Mutating a nanobody against Salmonella lumazine synthase

The target was 6,7-dimethyl-8-ribityllumazine synthase from Salmonella typhimurium, an enzyme of riboflavin biosynthesis. The site was a mostly helical surface with an adjoining loop, where a hydrophobic patch lay between acidic side chains.

Target sequence: MNIIKANVAAPDARVAITIARFNQFINDSLLDGAVDALTRIGQVKDDNITVVWVPGAYELPLATEALAKSGKYDAVVALGTVIRGGTAHFEYVAGGASNGLASVAQDSGVPVAFGVLTTESIEQAIERAGTKAGNKGAEAALTALEMINVLKAIKA

Starting nanobody: QLQLVESGGGLVQAGGSLRLSCTASGSTRVMGWFRQGPGKEREFVAYIRVSDGSTYYADSVKGRFTISRDNAKNTLYLQMNSLKSEDTAVYYCAALPKDYDERGVWGKGTRVTVSS

All structures and outcomes here were computed predictions, and no binding was measured experimentally. Residues are numbered sequentially along each chain, not by an antibody scheme.

At the start, the binder's V30, F34, Y47 and L96 surrounded target F25, while its F34 and W106 covered target I122 and I126. Binder R29, R42, R49 and R103 formed salt bridges with target D32, E123, D28 and E127, respectively. Each mutant was made from the running best and compared with it.

1. Y47L, in the framework just before CDR2, made the modelled interface deteriorate sharply. The tyrosine had rested against target Q24 and F25 and hydrogen-bonded to Q24 and D28. With leucine, the nanobody could not be placed reliably. Leucine is hydrophobic but has neither a ring nor a hydroxyl, so it probably could not serve both the aromatic and the polar parts of this spot. Y47 stayed.

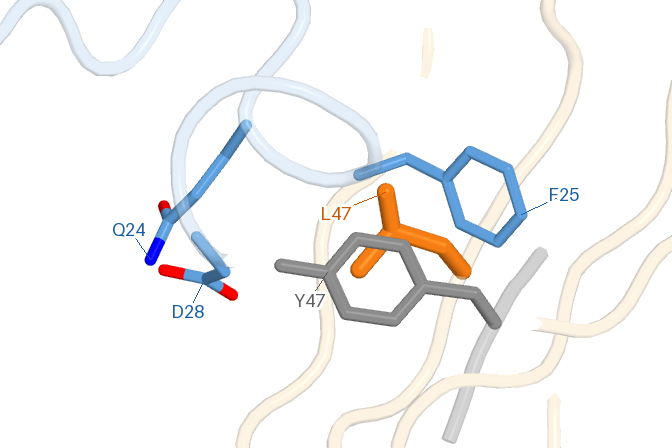
Y47L beside target Q24, F25 and D28, with the old side chain in gray, the new one in orange and target residues in blue. Dashes in these pictures mark polar contacts in a single prediction; some don't hold up in repeat predictions, and the text doesn't count them.

2. L96V with E102H, both in CDR3, performed about as well as the running best in silico. Valine preserved leucine's contacts with target F25 and A129 and added S29, while position 102 only grazed target G130 and T131 with either side chain. Elsewhere, binder R49 gained a salt bridge to target D32, and binder R29 lost its hydrogen bond to target S29. These shifts may have cancelled out, and neither mutation was kept.

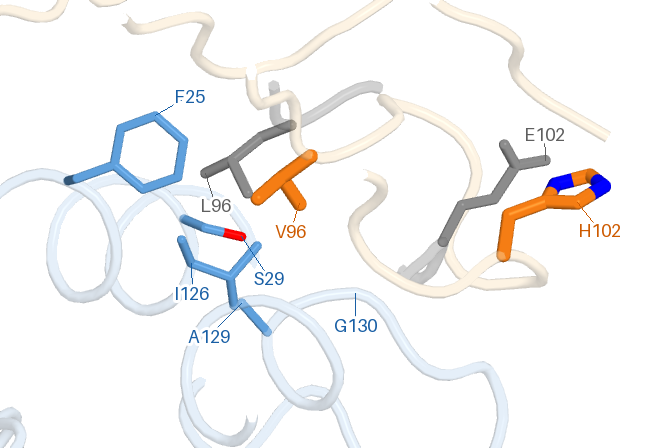
L96V and E102H with target F25, S29, I126, A129 and G130.

3. The CDR3 pair D101Y and G104R came out roughly level in silico. Binder D101 and G104 had made backbone hydrogen bonds to target T131 and I126, respectively. The mutant's placement was too uncertain to show what became of those bonds, so the contacts did not explain the tie. The starting design remained the running best.

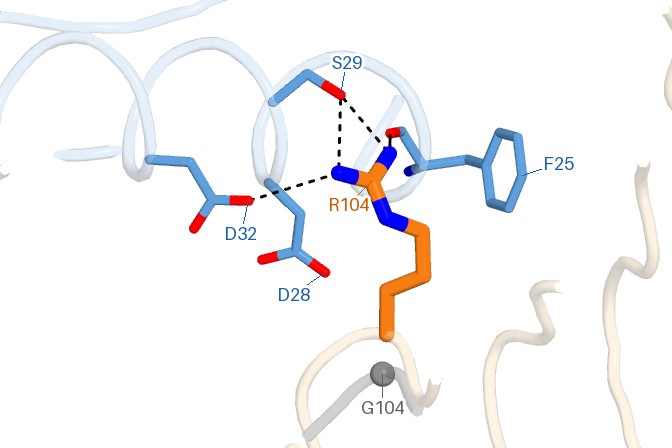
G104R near target F25, D28, S29 and D32, with the old binder overlaid on the new pose.

4. Combining M31F in CDR1 with Y47M and G104N gave a mutant that underperformed in silico and was dropped. Binder M31 had only brushed target F25, whereas Y47 and G104 had both supplied hydrogen bonds to the target. No dependable pose emerged. Losing the tyrosine's ring and hydroxyl was a plausible cause, given Y47L, but the three effects could not be separated.

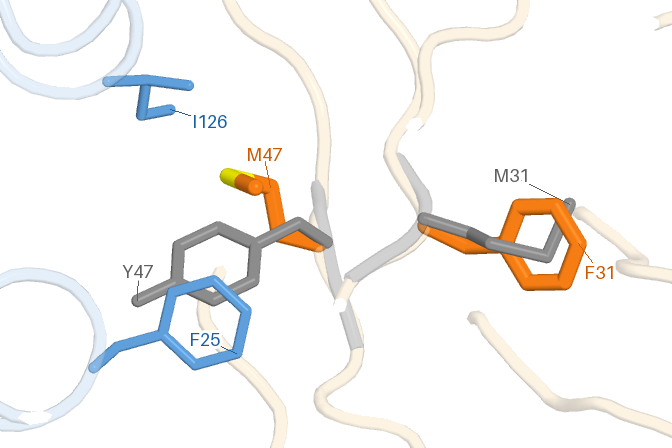
Y47M and M31F near target F25 and I126, with the old binder superimposed on the new pose.

5. With G32I, just after CDR1, and L96I, the modelled interface was essentially no better or worse. Binder I32 packed against target F25, which glycine had scarcely reached, and binder I96 traded target F25 for I26 while keeping A129. Binder V30 also lost touch with target F25, so the added bulk seemed mainly to redistribute the packing. Neither mutation was carried forward.

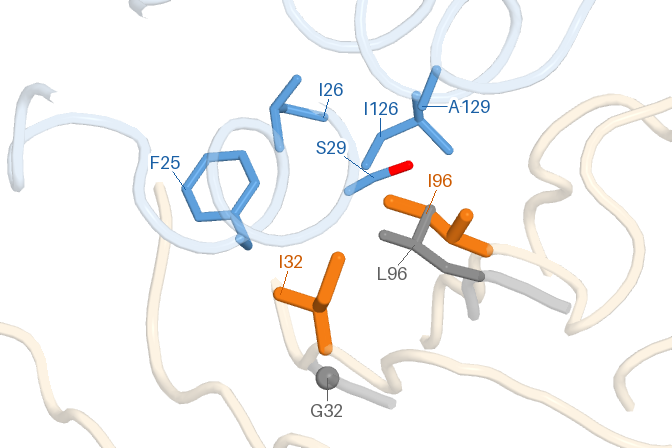
L96I and G32I among target F25, I26, S29, I126 and A129.

6. Y100F, in the middle of CDR3, probably underperformed in silico and was set aside. Tyrosine had lain across target D32, G33, D36 and N135 and hydrogen-bonded to D36. Phenylalanine lacks the hydroxyl for that bond, but with a doubtful result and no trustworthy new pose, this was weak evidence that the bond mattered.

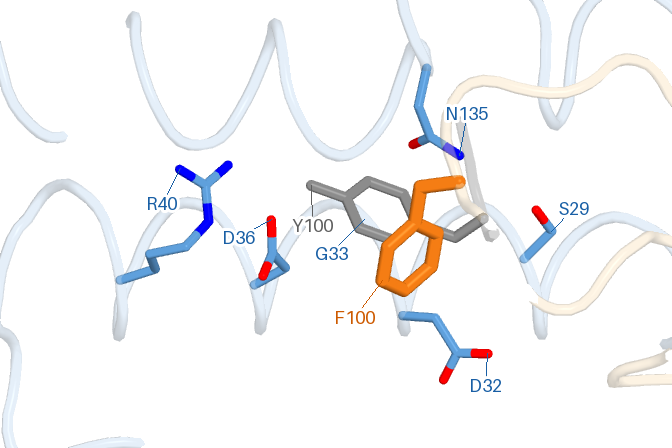
Y100F with target S29, D32, G33, D36, R40 and N135.

7. On its own, E102H made no appreciable difference in silico. Glutamate had hardly met the target, whereas histidine formed a backbone hydrogen bond with target G130, a bond that uses neither side chain. Among other shifts, binder R29 lost its salt bridge to target D32, perhaps offsetting the gain. E102 was retained.

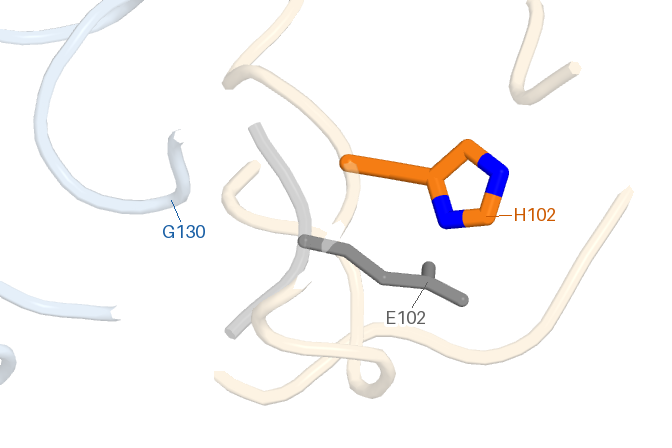
E102H next to target G130.

8. Y100L roughly matched the running best in silico. Leucine gave up most of tyrosine's contacts, including the hydrogen bond to target D36, but still touched that residue and made a backbone bond to target K132. The tyrosine hydroxyl therefore looked dispensable, which left the Y100F result unexplained. The starting design still stood.

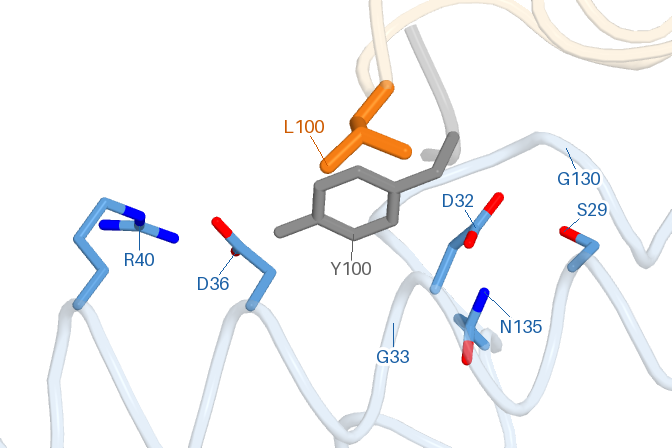
Y100L with target S29, D32, G33, D36, R40, G130 and N135.

9. R103G, late in CDR3, improved the modelled interface and became the running best. Arginine had packed against target E127 and formed a salt bridge with it, whereas glycine made a backbone hydrogen bond to target G130. An exposed salt bridge often contributes little, because both charges are already well solvated. Removing the long side chain may have let the binder's backbone settle more comfortably against the target loop.

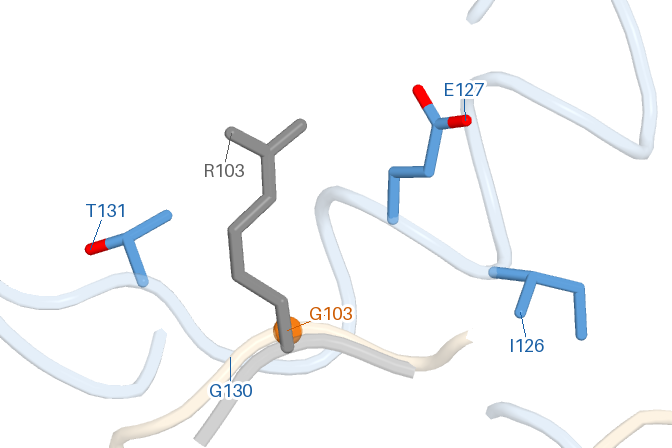
R103G beside target I126, E127, G130 and T131.

10. R49N, in CDR2, was about neutral in silico and was not adopted. The salt bridge to target D28 disappeared, as the shorter, uncharged asparagine barely reached it. Other contacts rearranged, with binder Y56 gaining a hydrogen bond to target Q24. Either the bridge was worth little or such adjustments made up for it.

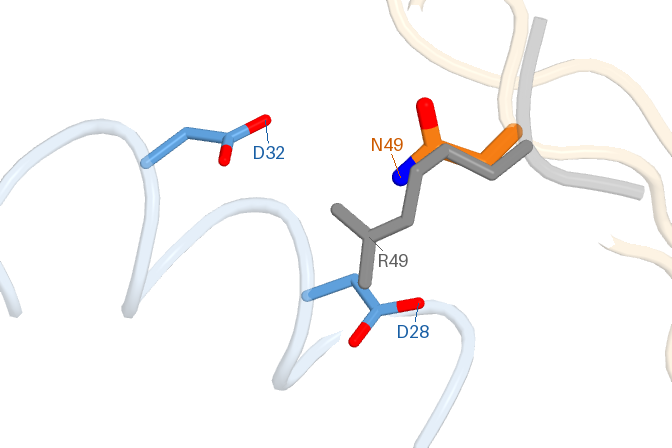
R49N with target D28 and D32.

11. V30S in CDR1, together with Y100F and G103P, outperformed the running best in silico, and all three were carried forward. Serine kept valine's contact with target F25. Phenylalanine still covered target G33, D36 and N135, without tyrosine's hydrogen bonds. Proline exchanged glycine's backbone bond to target G130 for packing against E127. Its ring may have steadied CDR3 in a suitable shape, but no single mutation could be credited. Y100F had looked unfavorable alone, so its effect may have depended on its companions or been outweighed by them.

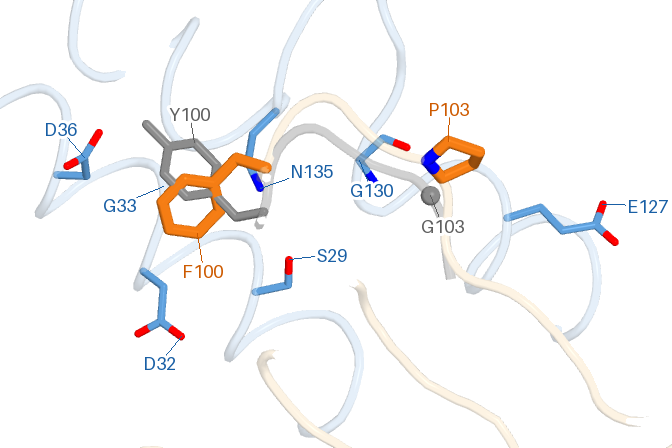
Y100F and G103P with target S29, D32, G33, D36, E127, G130 and N135.

12. After L96I and D101S, the modelled interface improved slightly, and this mutant became the running best. Position 96 packed against target F25 both before and after, and position 101 held the backbone bond it had by then formed with target K132. The contacts did not explain the gain, although a bond made through the backbone could reasonably survive a change of side chain.

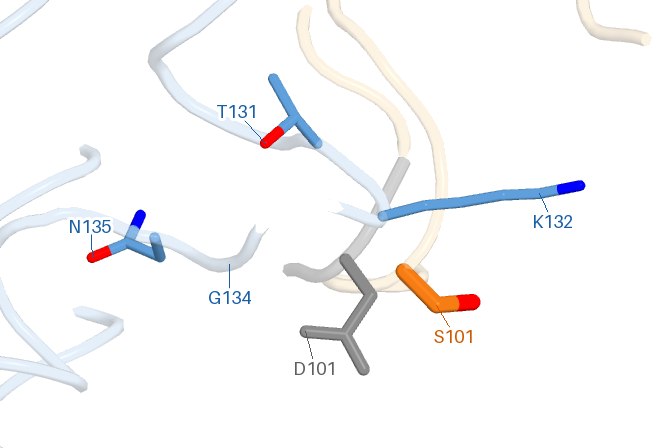
D101S alongside target T131, K132, G134 and N135.

13. The CDR3 triple F100E, P103R and G104A underperformed by a wide margin in silico and was discarded. Binder F100 had lain against target D32, G33 and D36, while P103 and G104 made only glancing contacts. The mutant had no reliable pose. Glutamate would have brought negative charge close to two target aspartates, making repulsion a reasonable suspect. Restoring arginine at 103 or losing glycine's backbone freedom at 104 could also have contributed.

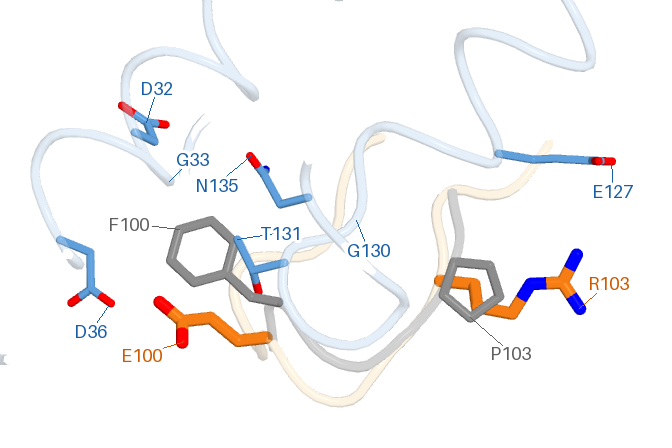
F100E and P103R with target D32, G33, D36, E127, G130, T131 and N135.

14. Y56S, just past CDR2, left the modelled interface about as good as before. Tyrosine had leaned on target Q24, and serine made no lasting contact, although binder Y47 gained a hydrogen bond to that glutamine. The ring at 56 appeared to be optional, but the running best kept it.

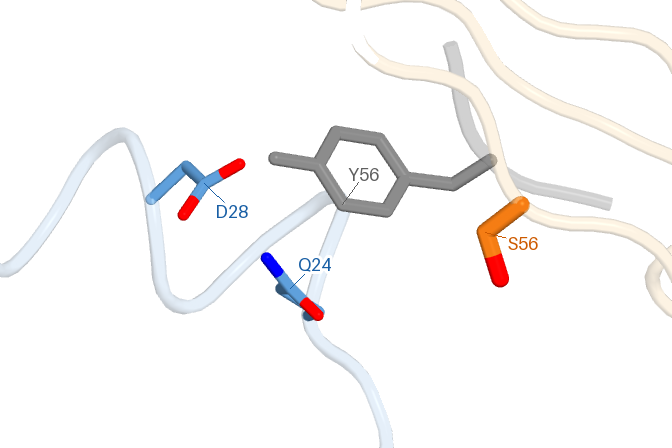
Y56S near target Q24 and D28.

15. K98L, in CDR3, slightly outperformed the running best in silico and replaced it. Neither lysine nor leucine touched the target consistently, so direct contacts offered no explanation. An indirect effect on the loop's shape or charge was possible.

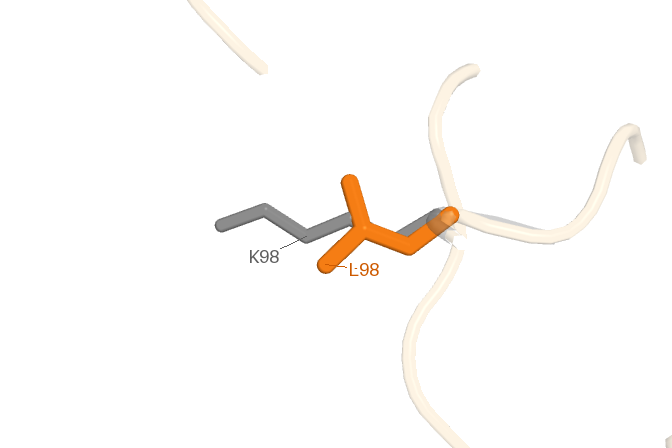
K98L on the binder, with no target residue close enough to be drawn.

16. With S30T, I96F and L98P, the modelled interface deteriorated, and none was kept. Binder I96 had packed only on target F25, while phenylalanine also reached target I26, S29, I126 and A129. However, threonine barely met target F25, where serine had packed, and binder S101 lost its backbone bond to target K132. Position 98 stayed clear of the target. The larger ring or the rigid proline may have displaced CDR3, so wider contact at one position did not ensure a better design.

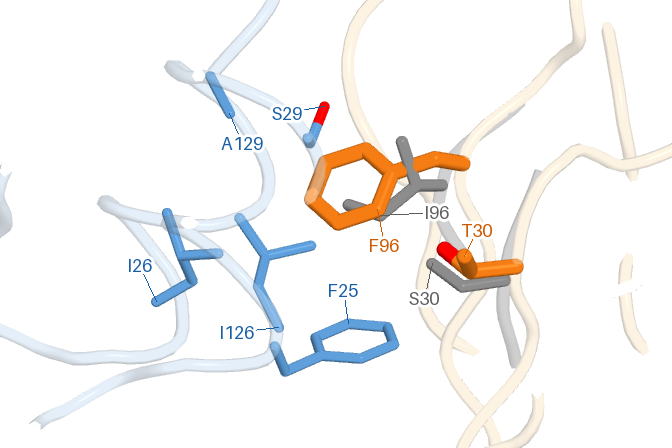
I96F and S30T among target F25, I26, S29, I126 and A129.

The best design overall was mutant 15, which carried V30S, L96I, K98L, Y100F, D101S and R103P relative to the start. It far outperformed the starting nanobody in silico, and its interface was predicted with moderate confidence.

Final nanobody: QLQLVESGGGLVQAGGSLRLSCTASGSTRSMGWFRQGPGKEREFVAYIRVSDGSTYYADSVKGRFTISRDNAKNTLYLQMNSLKSEDTAVYYCAAIPLDFSEPGVWGKGTRVTVSS

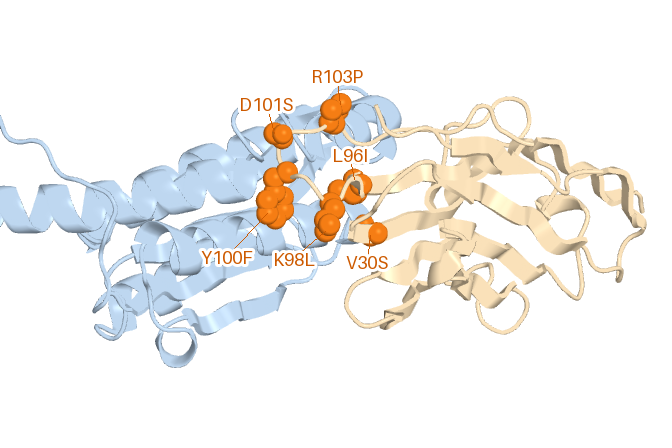
The whole final complex, with the target in pale blue, the binder in pale orange and the side chains that differ from the start as orange spheres.

The predictions favored a binder that covered the target's F25, I122 and I126 with aromatic and compact aliphatic side chains, here F34, Y47, A94, I96 and W106. Tyrosine suited position 47, where it also hydrogen-bonded to target D28, and both mutants that replaced it fared worse. Leucine, valine and isoleucine were all accommodated at 96, and a small serine sufficed at 30. Around this core, binder R29, R42 and R49 paired with target D32, E123 and D28, although R49 was replaceable by asparagine. Binder R29, F34, R42 and W106 were never mutated, so their roles rested on modelled contacts alone.

In CDR3, the predictions favored a hydrophobic residue at 100 and glycine or proline over arginine at 103, with S101 and G104 making backbone bonds to target K132 and I126 in the best design. They argued most directly against leucine at 47 and arginine at 103. Glutamate at 100, phenylalanine at 96 and proline at 98 also looked worth avoiding, though each was seen only alongside other mutations.